# Fitting a minibinder to a cyanobacterial low-complexity protein

The target, a low-complexity protein from Cyanophyceae (possibly one domain of it), presents loops in which aromatic rings lie among charged and small polar side chains. A binder must cover the rings while accommodating their polar neighbours. All structures and binding effects here are computed predictions, not laboratory measurements.

Target sequence: MLELYRQGQRNFSNIDLSNAQLRSVVLIGIDLRGSTLNKADLSSANLIESNLTGANLIETNLRGALLRGANFSDADLSWANLTWSNSSNSKFIRANLSVTNFSGANLIEADFTGSIMKGSNLRGTNLRGAIFKNLRTCADTEFSGVRNLDDRTRLYLCTIASGTHPFTKNDSRQTLGCPI

Starting binder: MELLDKLVEEVQESVMNAVQKVQRIYSAKGDESEEAFEKFKKKLRKDVKKALKKNGVNDEDLIEEILDEIIDEVEEIHKDYLFYKKFLRKKRGQ

The two are predicted to dock like this:
Amino acid sequence: MLELYRQGQRNFSNIDLSNAQLRSVVLIGIDLRGSTLNKADLSSANLIESNLTGANLIETNLRGALLRGANFSDADLSWANLTWSNSSNSKFIRANLSVTNFSGANLIEADFTGSIMKGSNLRGTNLRGAIFKNLRTCADTEFSGVRNLDDRTRLYLCTIASGTHPFTKNDSRQTLGCPI
Amino acid sequence: MELLDKLVEEVQESVMNAVQKVQRIYSAKGDESEEAFEKFKKKLRKDVKKALKKNGVNDEDLIEEILDEIIDEVEEIHKDYLFYKKFLRKKRGQ
């Protein structure tokens, strides 16, 4: 894959990259639609404007990855590590984000429309302009220290927030600052 | 990040960009030892302090308080990650 990418190939849809060791690789604009990346190490990878629609990213390590404008629509990111990623303008539309760790990530204008966020960790993220429309759930999600979350979105999230985060043990509504 | 959030938005963004750059360097090394984390925190303090001064924040006491808030949050995120790794190990062991 990497050699073909360096030669200008961009379409790698439906490829099996499970458990792949891809730390710090440059894959700008790569097409990985429907690919299997479960347990892959993509920490610090450059995936700017990549297409990961429908990909299996279960337990994938994306810590510190550059994901600006990346498309994870319909992807399974359950148990994935996106800590400290730059995920600005990324799409998580209808994604499975169960137990996904976003802590410290830049999520400016990220789109979470229709996603599952059960047990997600959003600690310390920048949520300016982030879209949380039609969430299937955000139960058990950690929100401590989120920045720039607008009041309308906070009120919406407070109508559906519940439970306790499985690792931080914090009450989700309390971390969000919801009314009693 | 109470003190950081009181600064003008442009300064906040410059500081958080510095944090993310140092995080990316740290994660690129793949070394998750406590020694590497301590070196990362030292580098983070240095680079964030530089970003604050570049943006006109020169009150040394305020700088140190902001640095302490950032390091405290980084430590909480590290703690969360260690618990996450523990549960991943259990999940894969079944």

Each mutant is made from and compared with the reference, the best design so far. Substitutions always belong to the binder.

## Mutant 1

The substitutions are p.Met16Glu, p.Arg24Ser, p.Gly30Leu and p.Leu88Ala. In the reference, Met16 rests against target Arg147, Arg24 hydrogen-bonds to target Ser44, Gly30 grazes target Arg23, and Leu88 meets target Glu59 and Trp79.

For this binder, the set is predicted to hinder binding severely. No reliable pose emerges. Shortening Arg24 and Leu88 may remove useful surface, but the effects cannot be separated.

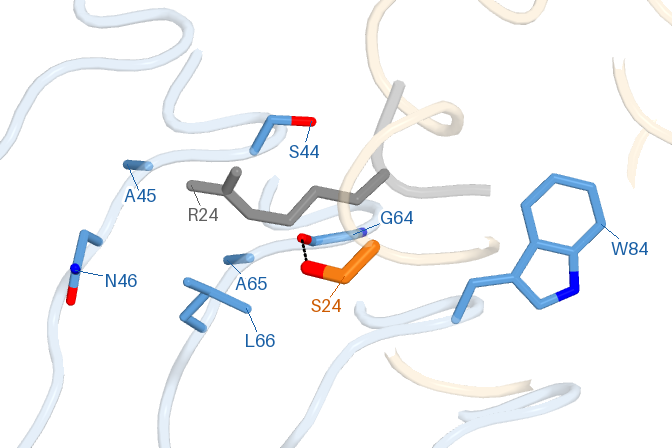
The p.Arg24Ser site near target Ser44, Gly64 and Leu66, with the old side chain gray, the new one orange and target residues blue. Each close-up shows one of several predicted models, with close polar atoms joined by dashes; the text counts only contacts that most of the models share.

## Mutant 2

This mutant combines p.Gln23Lys, p.Ser27Glu, p.Ala28Val and p.Arg92Asn. Gln23 hydrogen-bonds to target Trp84, Ser27 and the Ala28 backbone to target Ser44, and Arg92 pairs with target Glu59.

When these are applied, contact with the target should weaken sharply. The binder's placement becomes uncertain; one possible contributor is repulsion between Lys23 and target Arg63.

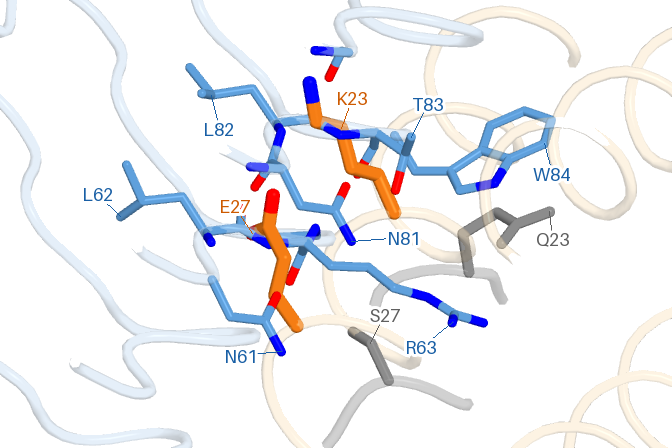
The p.Ser27Glu and p.Gln23Lys sites near target Arg63 and Trp84, overlaid on the reference pose.

## Mutant 3

Here p.Tyr84Gln accompanies p.Lys91Glu. Tyr84 lies against target Trp79 and Phe167 and hydrogen-bonds to the Trp79 backbone. Lys91 touches that tryptophan and forms a salt bridge with target Glu59.

With this pair, the modelled association seems to deteriorate greatly. Gln84 finds hydrogen bonds to target Asn101 and the Val99 backbone, but Glu91 has no stable partner, and binder Gln20 and Arg24 lose hydrogen bonds. The new bonds probably cannot repay the lost tryptophan coverage and charge pairing.

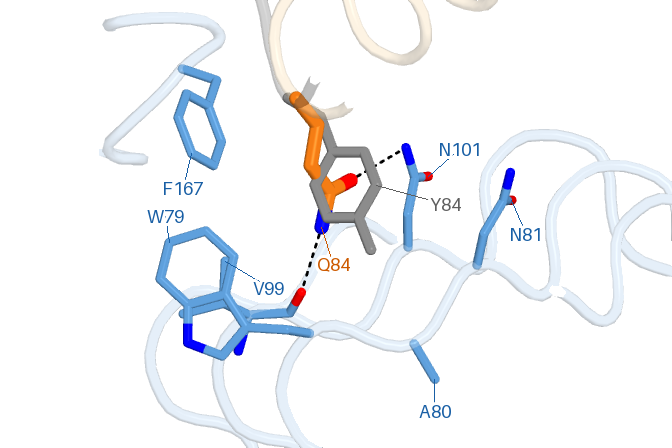
The p.Tyr84Gln site with target Trp79, Val99, Asn101 and Phe167.

## Mutant 4

The substitutions are p.Ile77Val and p.Tyr81Arg. Ile77 nestles among target Trp84, Ser103 and Arg123, while Tyr81 contacts target Asn81.

After these substitutions, predicted affinity is much lower. Val77 keeps Trp84 and Ser103 but no longer reaches Arg123, and Arg81 sits against target Arg63. Reduced packing and like-charge repulsion are both plausible causes.

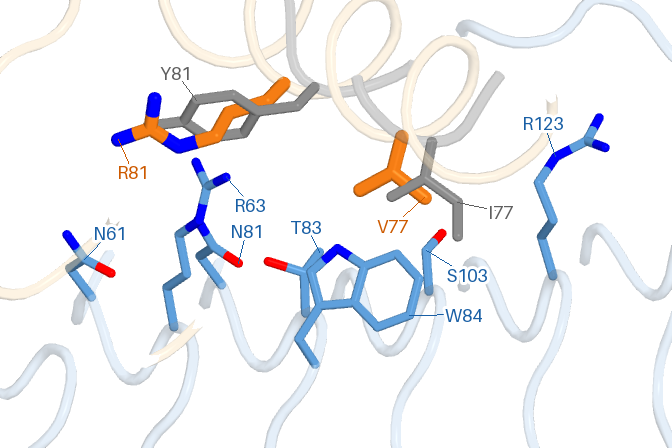
The p.Ile77Val and p.Tyr81Arg sites with target Arg63, Trp84 and Arg123.

## Mutant 5

This mutant pairs p.Glu32Tyr, at a loop position without a lasting target contact, with p.Ile77Thr, at the isoleucine beside target Trp84.

The pair sends predicted binding far below the reference. No dependable pose results. Threonine is smaller and more polar than isoleucine and may cover the ring poorly, although Tyr32 could also matter.

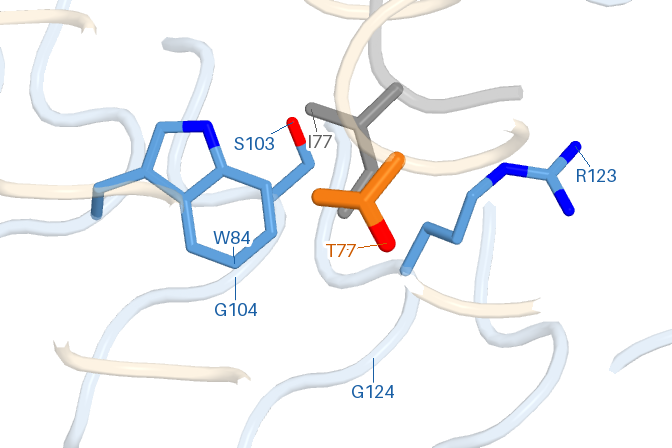
The p.Ile77Thr site near target Trp84, Ser103 and Arg123, overlaid on the reference pose.

## Mutant 6

The substitutions are p.Gln23Leu, p.Ile77Asp, p.Tyr84Leu and p.Lys91His. Gln23 and Ile77 contact target Trp84, whereas Tyr84 and Lys91 contact target Trp79.

For this binder, the combination is expected to hinder binding greatly. The complex has no trustworthy arrangement, perhaps because both tryptophan patches are disturbed at once.

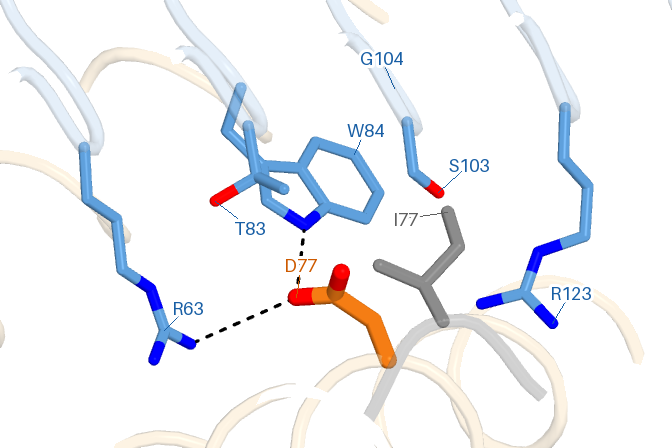
The p.Ile77Asp site with target Trp84, Ser103 and Arg123.

## Mutant 7

This mutant carries p.Glu13Leu, p.Arg24Met, p.Phe87Leu and p.Arg92His. Glu13 brushes target Arg128, Arg24 bonds to target Ser44, Phe87 abuts target Trp79 and Phe167, and Arg92 pairs with target Glu59.

When these are applied, contact should weaken markedly. The pose is unresolved. Methionine lacks arginine's side-chain hydrogen-bond donors and histidine is mostly uncharged, so lost polar contacts may contribute.

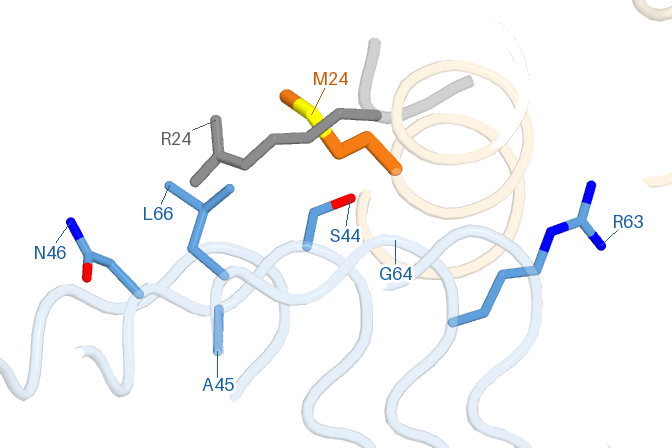
The p.Arg24Met site near target Ser44, Gly64 and Leu66, overlaid on the reference pose.

## Mutant 8

Here p.Tyr26Glu joins p.Lys91Ala. Tyr26 only skims target Arg63, while Lys91 engages target Glu59 and Trp79.

With these substitutions, the predicted association seems to deteriorate severely. No convincing pose remains. Alanine offers neither lysine's charge nor its long hydrocarbon stem, a likely cost, though it is not tested alone.

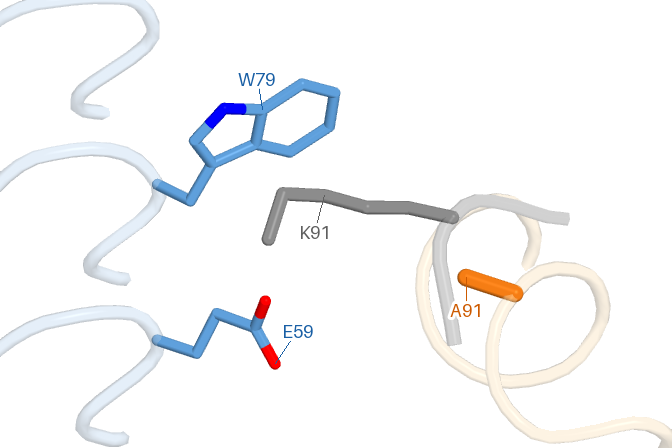
The p.Lys91Ala site near target Glu59 and Trp79, overlaid on the reference pose.

## Mutant 9

The substitutions are p.Ala28Tyr and p.Glu32Arg. Ala28 hydrogen-bonds through its backbone to target Ser44; Glu32 has no regular target partner.

After this pair, computed affinity is far lower. The binder cannot be placed with confidence. So close a backbone approach may leave little room for tyrosine or for the valine of mutant 2.

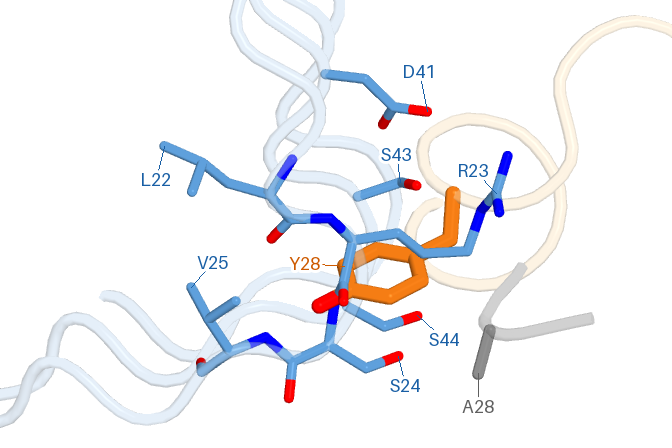
The p.Ala28Tyr site near target Arg23, Ser24 and Ser44, overlaid on the reference pose.

## Mutant 10

This mutant combines p.Phe87Tyr and p.Leu88Tyr. Both original residues touch target Trp79, with Phe87 also meeting target Phe167 and Leu88 target Glu59.

The two tyrosines put predicted binding below the reference. Tyr87 keeps Phe167 but loses Trp79. Tyr88 gains a hydrogen bond to Glu59, while binder Lys91 loses its salt bridge there, suggesting competition for the carboxylate.

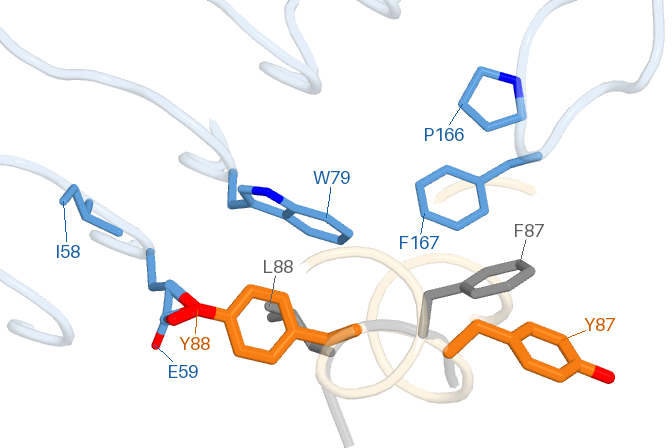
The p.Leu88Tyr and p.Phe87Tyr sites with target Glu59, Trp79 and Phe167.

## Mutant 11

The substitutions are p.Ser27Asp and p.Leu88Trp. Ser27 contacts target Ser44 and Arg63, and Leu88 sits against target Glu59 and Trp79.

For this binder, the pair is predicted to hinder binding strongly. No credible pose is found. Tryptophan may crowd its neighbours, and an acid may fit poorly at position 27 despite the nearby arginine.

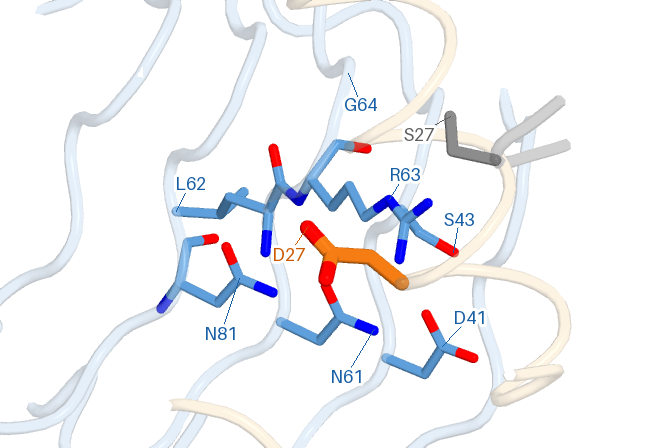
The p.Ser27Asp site near target Asp41, Ser43 and Arg63, overlaid on the reference pose.

## Mutant 12

Here p.Gln23Asp accompanies p.Tyr81Asn. Gln23 touches and hydrogen-bonds to target Trp84, and Tyr81 leans on target Asn81.

When these are applied, contact with the target should strengthen. Asp23 stays against Trp84 and forms a salt bridge with target Arg63, which neither lysine nor leucine could supply. Binder Asn81 hydrogen-bonds to target Asn101. Either new interaction may explain the gain, and both substitutions enter the reference.

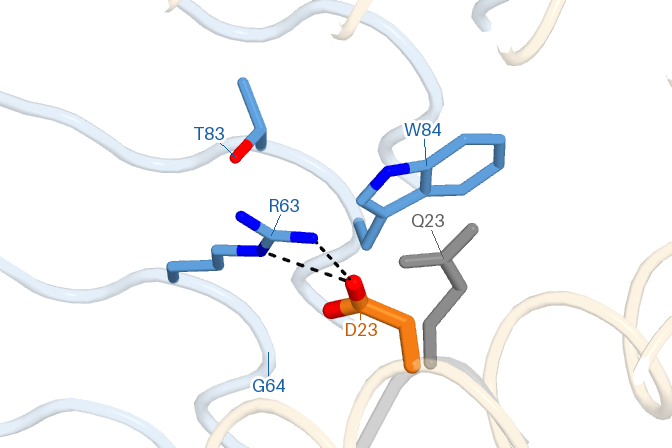
The p.Gln23Asp site with target Arg63 and Trp84.

## Mutant 13

The substitutions are p.Glu9Asn and p.Glu13Asp. In the current reference, both glutamates form salt bridges with target Arg128.

With this pair, the modelled association seems to improve. Asn9 hydrogen-bonds to Arg128, while Asp13 keeps its salt bridge and adds a hydrogen bond to target Asn126. Shorter side chains may fit this patch more closely with less crowding of negative charge. Both are carried forward.

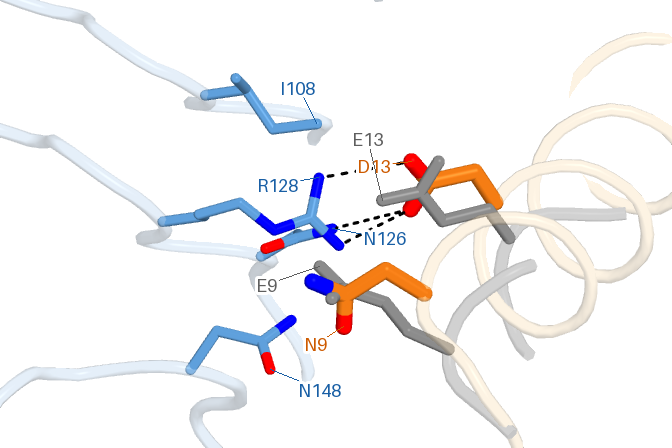
The p.Glu13Asp and p.Glu9Asn sites with target Asn126 and Arg128.

## Mutant 14

This mutant pairs p.Gln20Val with p.Asp80Gly. Gln20 hydrogen-bonds to the backbone of target Ser85 and Gly104. Asp80 bonds to target Asn121 and forms a salt bridge with target Arg123.

After these substitutions, expected affinity is much lower. Val20 merely grazes target Trp84, and Gly80 holds no contact. Binder Glu73 picks up a salt bridge with Arg123, apparently insufficient compensation. Glycine may also destabilize the helix.

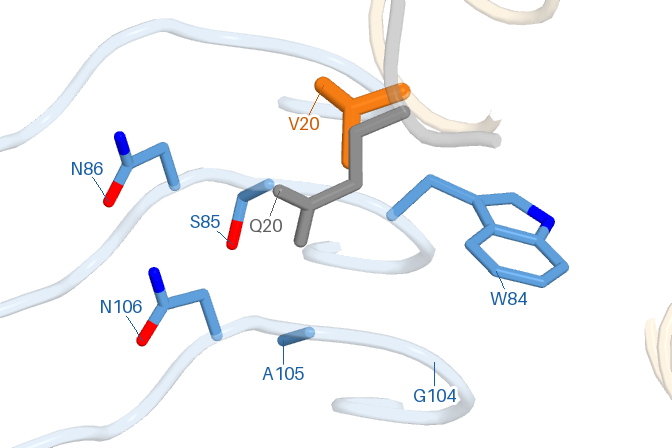
The p.Gln20Val site with target Trp84, Ser85 and Gly104.

## Mutant 15

The substitutions are p.Ser27Ala, p.Gly30Asn, p.Asp80Glu and p.Phe83Ile. Ser27 now hydrogen-bonds to target Arg63, Gly30 brushes target Arg23, Asp80 engages target Asn121 and Arg123, and Phe83 touches target Phe167.

This set raises predicted binding above the reference. Ala27 rests against Arg63, Asn30 hydrogen-bonds to Arg23, and Ile83 retains Phe167. Glu80 keeps both partners and reaches target Thr168, though it approaches the like-charged target Glu142. Broader contact may explain the gain, but no substitution is isolated. All four are kept.

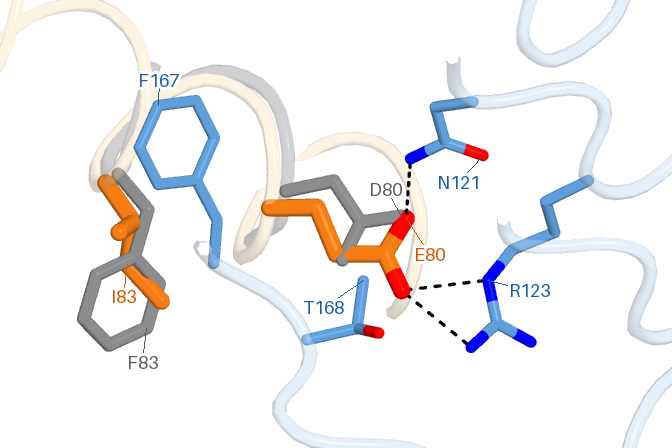
The p.Asp80Glu and p.Phe83Ile sites with target Asn121, Arg123, Phe167 and Thr168.

## What the target asks of a binder

The best design is mutant 15, which inherits the substitutions of mutants 12 and 13. Its interface is confidently modelled, and its predicted binding is far better than the starting binder's.

Final binder: MELLDKLVNEVQDSVMNAVQKVDRIYAAKNDESEEAFEKFKKKLRKDVKKALKKNGVNDEDLIEEILDEIIDEVEEIHKENLIYKKFLRKKRGQ

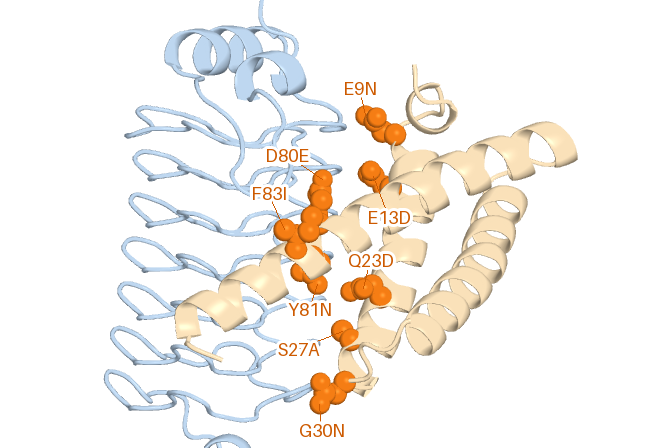
The whole final complex, with the target pale blue, the binder pale orange and side chains that differ from the start as orange spheres.

Because substitutions always come in groups, individual preferences remain inferences. The predictions favor keeping the target's aromatic rings covered by the binder's first and third helices: Val19, Val74 and Ile77 at target Trp84, and Tyr84, Phe87 and Leu88 around target Trp79 and Phe167.

Around these patches, they favor acids at binder positions 13, 23 and 80, facing target Arg128, Arg63 and Arg123, and bases at 91 and 92, facing target Glu59. Binder Gln20 and Arg24 supply hydrogen bonds to the target backbone, asparagine suits 9, 30 and 81, and small residues suit 27 and 28.

The predictions argue against positive charge near target Arg63, acids at binder position 27, smaller or polar replacements for Ile77, large rings at 28 or 88, and removal of the polar groups at 20, 24, 80 or 91.